# Reshaping a nanobody against an ArnR1-like winged helix protein

The surface this nanobody covers runs from a glycine- and proline-containing loop, across strands bearing exposed hydrophobic side chains, to a helix that presents an arginine. It belongs to an ArnR1-like winged helix-turn-helix domain-containing protein from unclassified Nitrososphaerota. All structures and outcomes here are computed predictions about the interface, and none is a measurement.

Target sequence: MLEGKLGALEIFESILVNLSGGPVRRTHLTHKANLDSRLATKHIGTLIELGLVTKLAREGSYFIATGKGRDFLEQYYELVKLVNSNRTVIID

Starting nanobody: EVQLVESGGGQVETGGSLRLSCQASGSLSGIDHMAWFRQRPGKEREFVATINLIDDYKTYGSSVKGRFTISRDNAKSTVYLQMNSLKPEDTAVYYCYANNYYGDSWGQGTQVTVSS

Predicted starting complex, target first:
Amino acid sequence: MLEGKLGALEIFESILVNLSGGPVRRTHLTHKANLDSRLATKHIGTLIELGLVTKLAREGSYFIATGKGRDFLEQYYELVKLVNSNRTVIID
Amino acid sequence: EVQLVESGGGQVETGGSLRLSCQASGSLSGIDHMAWFRQRPGKEREFVATINLIDDYKTYGSSVKGRFTISRDNAKSTVYLQMNSLKPEDTAVYYCYANNYYGDSWGQGTQVTVSS
């Protein structure tokens, strides 16, 4: 039931973690996050709409995580810890 | 619109230091990020350093990390780039950049020349 939706969040994490070291050009970001160009366009666009990523210098196409994007990444890892620490098997 | 004026460029020997300044018109309020970019001869404009003006988070290009430091003085509406251990490959026009609500603002650039 959570499949697919968690997949998108994992892609968001992959993009955001690769922005943790500073702004990254689109081609380097797609390569580092192991995304093809089409998937990268979709998910980077979504992250921009959500306010987690912004562009620096339009012609250079650099992307940088916003403060909200860094907060998202921290909350994502807290969610992962919560799910893992709650090891009771619950059959949905 | 935010106007940006760079200063502090010039000529320096390898290993030397320079401090660039970028003064914004009015308050820095309403600006999310300020950054430095540079354009080396025959190259594309490239990222150097950025500062998030909301939380003071700073990031650097890999070629300058450990040598360059970005900082700000809100009272003077100014962002600085301290450039240490300069190399000939740092020779470029350095541009100040601000991300504001309505788009990008760029300064006119200041030349930095690092001689052998």

Numbering is sequential along each chain, without an antibody scheme. Replacements are always in the binder, and each variant is compared with the parent sequence, the best design so far.

## 1. T50I

True or false: the T50I variant is predicted to bind less tightly than the starting nanobody.

Result: False; it is predicted to bind more tightly. In CDR2, T50 rests against target P23. Isoleucine keeps that contact and also reaches target I64, although binder F47 loses a backbone hydrogen bond with target Y62. A longer, nonpolar side chain probably suits these hydrophobic neighbours better. T50I joins the parent sequence.

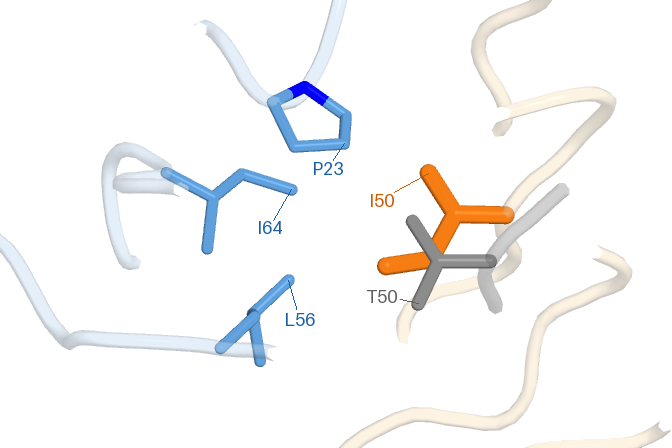
T50I beside target P23, L56 and I64, with the old side chain gray, the new one orange and target residues blue. Each close-up shows one of several predicted models, with close polar atoms joined by dashes; the description keeps to bonds found in a majority of the models.

## 2. T59R

Suppose T59R were present. Would the nanobody be predicted to bind more poorly?

Result: Yes, far more poorly. T59, in CDR2, lies against target G21 and G22. With arginine, the complex cannot be modelled reliably. Glycines offer only backbone, so a long, charged side chain may have nowhere to settle. T59 stays.

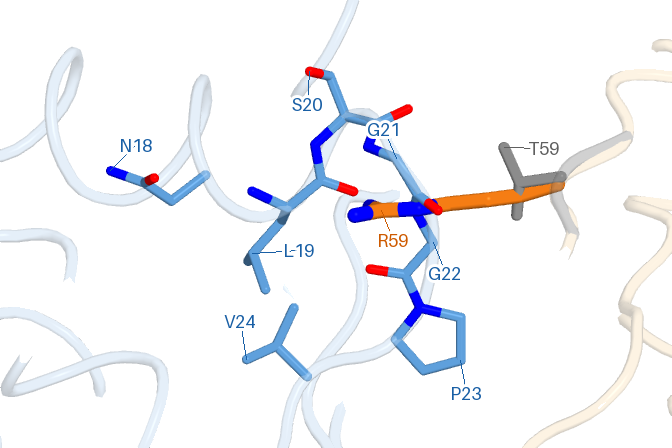
T59R, overlaid on the earlier design's pose, beside target residues N18 to V24.

## 3. N52F

How would N52F change the predicted interaction with the target?

Result: It would weaken it greatly. N52, in CDR2, only grazes target G67 and R70, and the phenylalanine variant has no dependable placement. Such light contacts do not explain the loss, though a wholly nonpolar ring may be ill suited to the backbone groups nearby. The replacement is dropped.

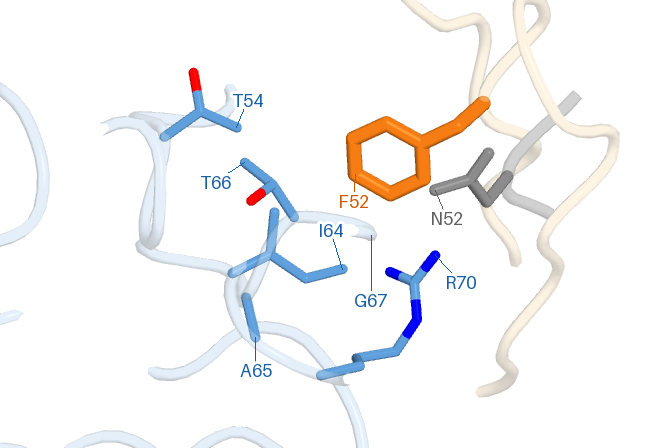
N52F near target A65, T66, G67 and R70.

## 4. H33F and D104E

True or false: H33F with D104E is predicted to bind less tightly than the parent sequence.

Result: False; predicted binding is tighter. In CDR1, H33 merely brushes target T54, L56 and I64, whereas phenylalanine sits firmly against T54 and I64. In CDR3, E104 keeps the aspartate's hydrogen bonds to the backbone of target A57 and R58 and also leans on R58. Binder F47 regains its bond with target Y62. Closer packing at either position could account for the gain, and both replacements are carried forward.

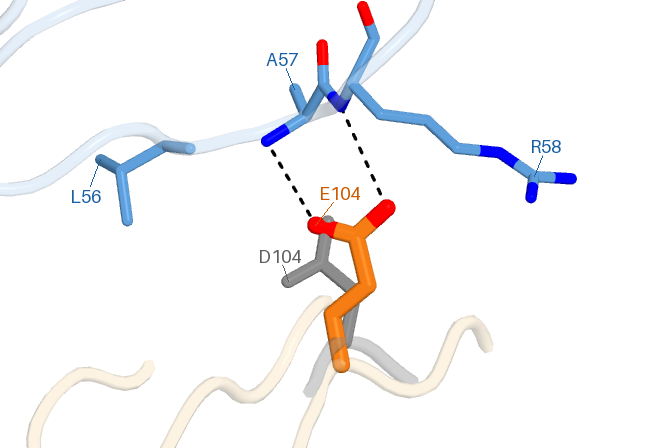
D104E beside target L56, A57 and R58.

## 5. T59P and N99K

Suppose T59P and N99K were present. Would predicted binding be poorer?

Result: Yes, it would. Proline touches target G22 but loses threonine's contact with G21. In CDR3, K99 keeps the asparagine's contact with target L56 and extends to T54, while binder E104 gains a salt bridge with target R58. Proline's constrained backbone or a charge beside leucine may outweigh these additions. Neither replacement is kept.

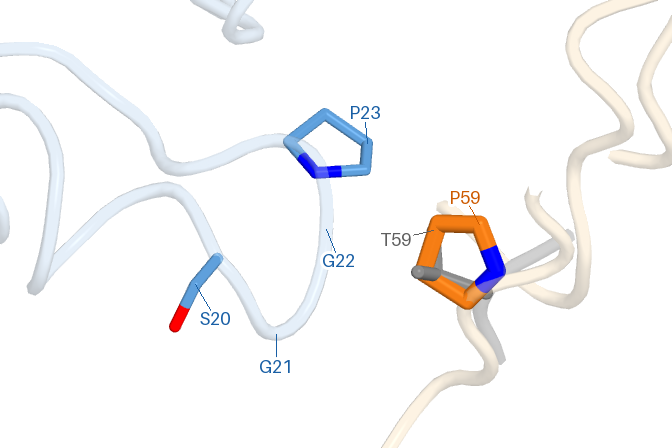
T59P against target S20, G21, G22 and P23.

## 6. Y97G

How would Y97G change the modelled interaction?

Result: It would weaken it. Y97, in CDR3, covers target L56 and A57 and hydrogen-bonds to the A57 backbone. Glycine makes no lasting contact. Other binder residues shift: F37 trades target A57 for P23, and F47 gains G22 but loses Y62. The tyrosine seems to fill space that helps seat the neighbouring framework, and it stays.

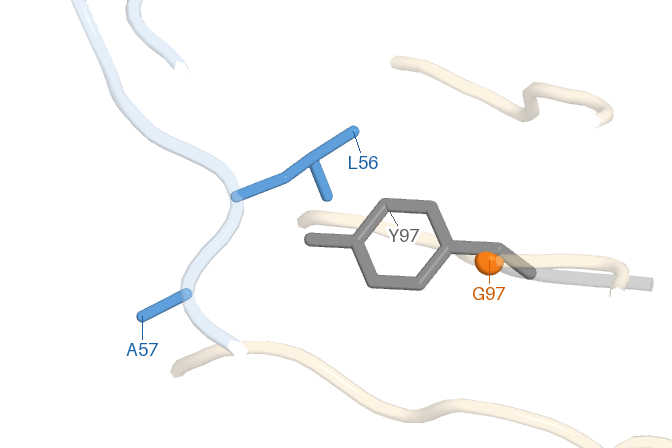
Y97G beside target L56 and A57.

## 7. F33H and Y57V

True or false: F33H with Y57V is predicted to bind less tightly than the parent sequence.

Result: True, far less tightly. Histidine holds on to target I64 but lets go of T54. In CDR2, Y57 hydrogen-bonds to the backbone of target S20 and lies along R70, and valine does neither. Since earlier parents tolerate H33, losing the tyrosine may be the larger cost, though it is not tested alone. Both replacements are discarded.

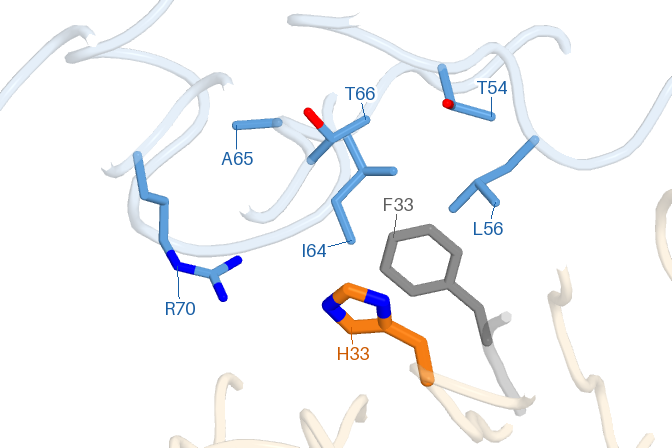
F33H near target T54, L56 and I64.

## 8. F33Y and Y97L

Suppose F33Y and Y97L were present. Would the nanobody become a poorer binder in the model?

Result: No, about as good as before. Y33 meets target T54 and I64 just as phenylalanine does. L97 still covers target L56 and A57, without the hydrogen bond, while binder F37 picks up L56 and E104 settles against A57. This suggests that hydrophobic coverage at position 97 can be enough in this combination. The parent sequence is unchanged.

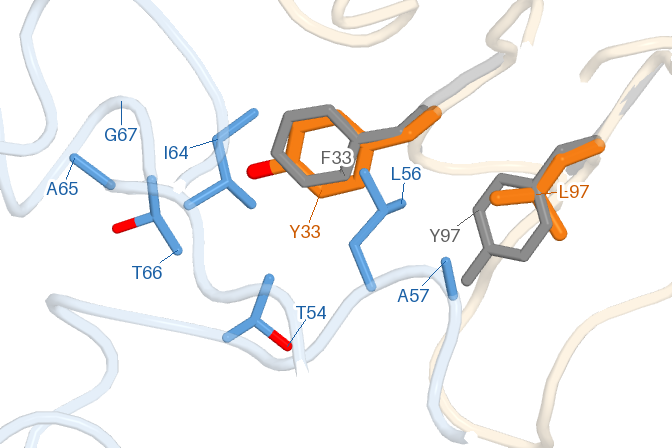
F33Y and Y97L with target T54, L56, A57 and I64.

## 9. Y97K and N99D

How would Y97K with N99D change the predicted interaction?

Result: It would weaken it severely. Both original CDR3 residues touch target L56, and Y97 also engages A57. The variant yields no trustworthy complex. Charges against a hydrophobic patch are plausibly costly because they must shed water, but either replacement could be responsible. Neither is retained.

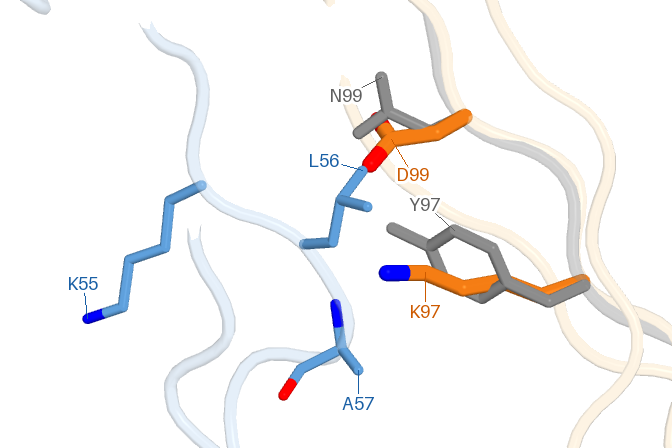
Y97K and N99D, overlaid on the earlier design's pose, near target K55, L56 and A57.

## 10. D55G and E104K

True or false: D55G with E104K is predicted to bind less tightly than the parent sequence.

Result: True, by a wide margin. D55, in CDR2, forms a salt bridge with target R70, and E104 bonds to the backbone of target A57 and R58. Glycine removes the first acid, and lysine puts a positive charge near R58. The variant's position on the target is uncertain, perhaps because the charges no longer complement each other. Both acids stay.

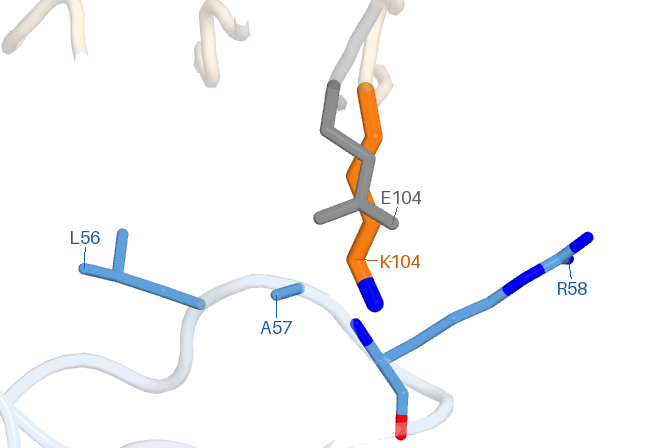
E104K, overlaid on the earlier design's pose, beside target L56, A57 and R58.

## 11. T59S and Y97H

Suppose T59S and Y97H were present. Would binding be expected to suffer?

Result: Yes, it would. Serine exchanges threonine's packing against target G21 and G22 for a hydrogen bond to the G21 backbone. Histidine only skims target L56 and A57 and lacks the tyrosine's hydrogen bond. Each smaller side chain gives up close contact, which the new bond apparently does not repay. The pair is set aside.

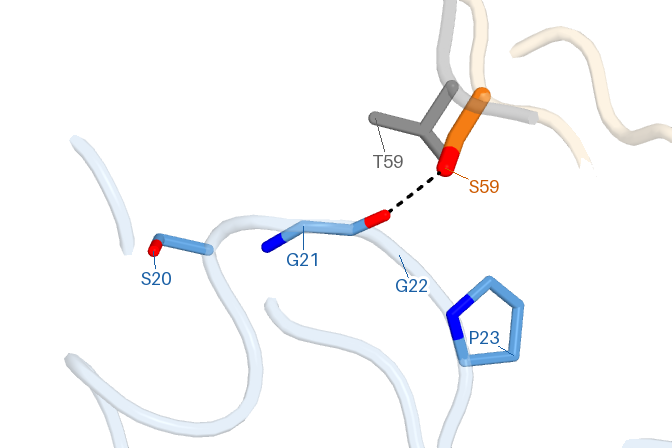
T59S beside target S20, G21, G22 and P23.

## 12. D55E and Y97V

How would D55E with Y97V change the computed interaction?

Result: It would weaken it sharply, leaving no reliable binding arrangement. Glutamate keeps the charge that pairs D55 with target R70, but its extra length may spoil the geometry. Valine may be too short to cover target L56 and A57 as tyrosine does. These effects cannot be separated, and neither replacement is kept.

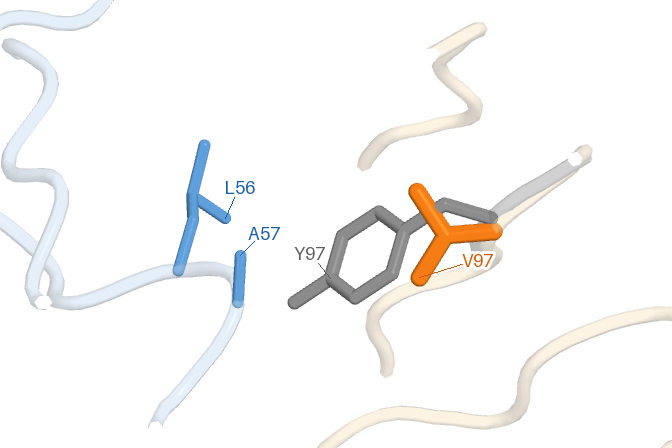
Y97V, overlaid on the earlier design's pose, near target L56 and A57.

## 13. N52Y and Y101K

True or false: N52Y with Y101K is predicted to bind less tightly than the parent sequence.

Result: False; the prediction is tighter binding. Where N52 hardly reaches the target, Y52 spreads over A65, T66, G67 and R70 and hydrogen-bonds to the A65 backbone. Position 101, in CDR3, has no consistent contact before or after. Binder D32 and T59 gain bonds to the backbone of target G67 and G21, respectively, while some packing is lost, including binder I50 against target I64.

Tyrosine's hydroxyl may explain the contrast with N52F, but the parent differs and K101 could contribute indirectly. Both replacements enter the parent sequence.

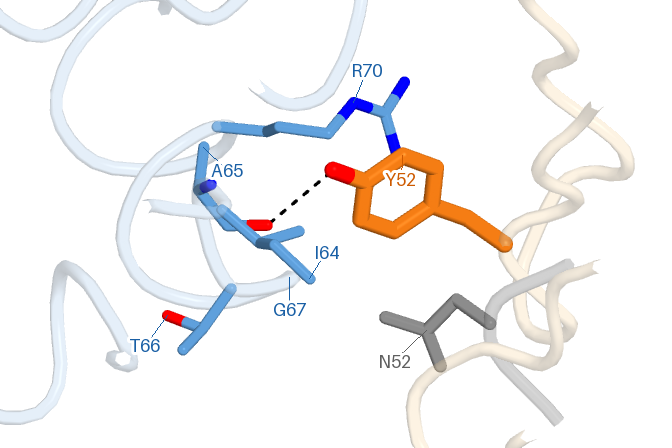
N52Y against target I64, A65, T66, G67 and R70.

## 14. D32N and F33A

Suppose D32N and F33A were present. Would predicted binding be poorer?

Result: Yes, much poorer, with no credible pose on the target. Asparagine removes the charge from the CDR1 residue that bonds to the backbone of target G67. Alanine removes the ring that covers target T54 and I64. A weaker bond, an empty space or both may be the cause. D32 and F33 stay.

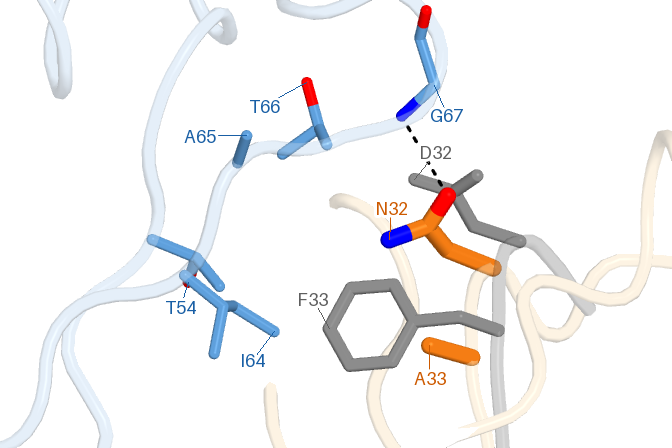
D32N and F33A near target T54, I64 and G67.

## 15. Y52Q and Y97F

How would Y52Q with Y97F change the predicted interaction?

Result: It would weaken it greatly. Glutamine keeps the bond to the backbone of target A65 and adds one to R70, but loses the ring's broad packing. F97 retains the tyrosine's contact with target L56 and adds A57. Binder D32 and T59 lose their backbone bonds to the target, although F33, I50 and T59 gain packing. Hydrogen bonds at position 52 may be no substitute for a ring, though Y97F could share the blame. The parent sequence stands.

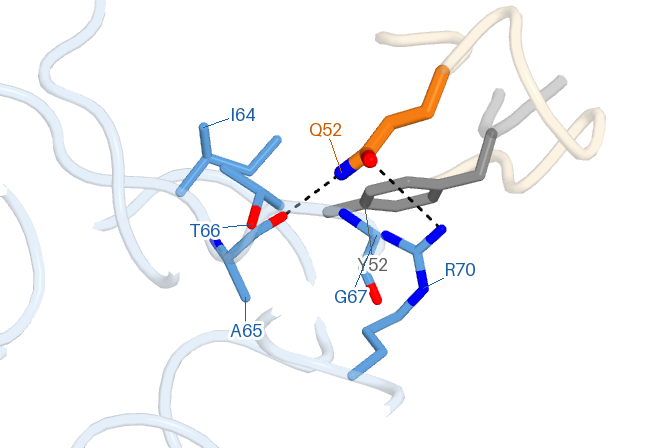
Y52Q beside target A65, T66, G67 and R70.

## 16. I50V

True or false: the I50V variant is predicted to bind less tightly than the parent sequence.

Result: True, it is predicted to bind less tightly. I50 presses against target P23, whereas valine loses that contact and only brushes I64. Valine is about the size of the original threonine, so isoleucine's advantage probably depends on reach as well as hydrophobicity. I50 stays.

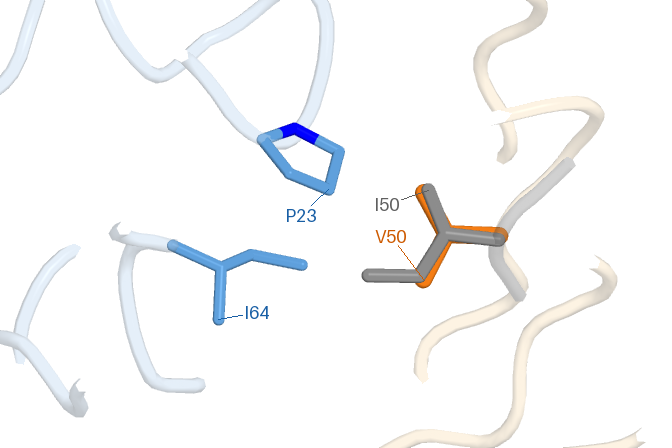
I50V between target P23 and I64.

## 17. Y52N and E104R

Suppose Y52N and E104R were present. Would the nanobody be expected to bind more poorly?

Result: Yes, far more poorly, and its placement becomes uncertain. Asparagine removes the ring lying across target A65 to G67 and R70. Arginine replaces the acid that bonds to the backbone of target A57, bringing a positive charge near R58. Earlier parents dock with N52, which casts suspicion on R104 without isolating it. Neither replacement is adopted.

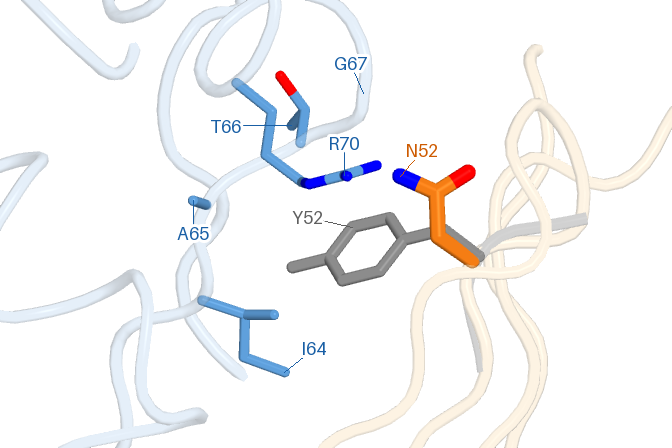
Y52N, overlaid on the earlier design's pose, near target A65, T66, G67 and R70.

## The final design

The best design is variant 13, carrying H33F, T50I, N52Y, Y101K and D104E. It is predicted to bind far better than the starting nanobody, and its interface is modelled with confidence.

Final sequence: EVQLVESGGGQVETGGSLRLSCQASGSLSGIDFMAWFRQRPGKEREFVAIIYLIDDYKTYGSSVKGRFTISRDNAKSTVYLQMNSLKPEDTAVYYCYANNKYGESWGQGTQVTVSS

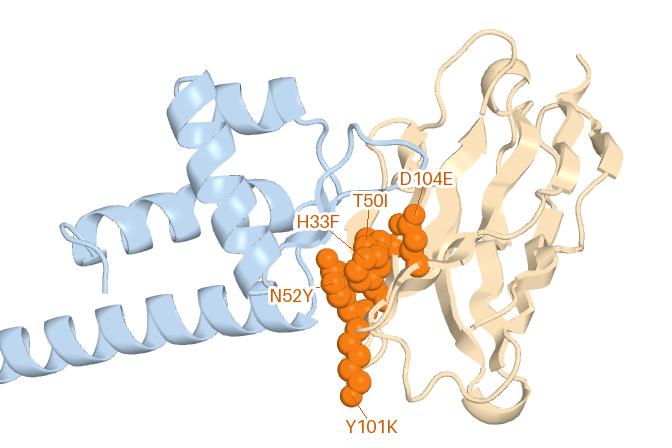
The final complex, with the target pale blue, the binder pale orange and side chains that differ from the start shown as orange spheres.

## What this target wants

The predictions favor substantial hydrophobic side chains over the target's central patch. Isoleucine at binder position 50 reaches target P23, an aromatic ring at 33 covers T54 and I64, and tyrosine at 97 covers L56, with leucine tolerated there alongside F33Y. Binder framework residues F37, F47 and W106, never varied, extend this coverage.

Around target A65 to R70, the predictions favor tyrosine at binder position 52, combining a broad ring with a backbone hydrogen bond. Binder Y57 lies along R70 and bonds to S20, D55 pairs with R70, and D32 bonds to G67. Compact T59 suits the target's glycine loop, and E104 suits the backbone near A57 and R58. The untested framework residues E44 and R45 pair with target R25 and E59, respectively.

The clearest things to avoid, from single replacements, are arginine at binder position 59, phenylalanine at 52, glycine at 97 and shorter side chains at 50. Paired replacements also caution against positive charge at 104, charges at 97 and 99, changes to D55, and removing the rings at 33, 52 or 57, though their individual costs remain unresolved.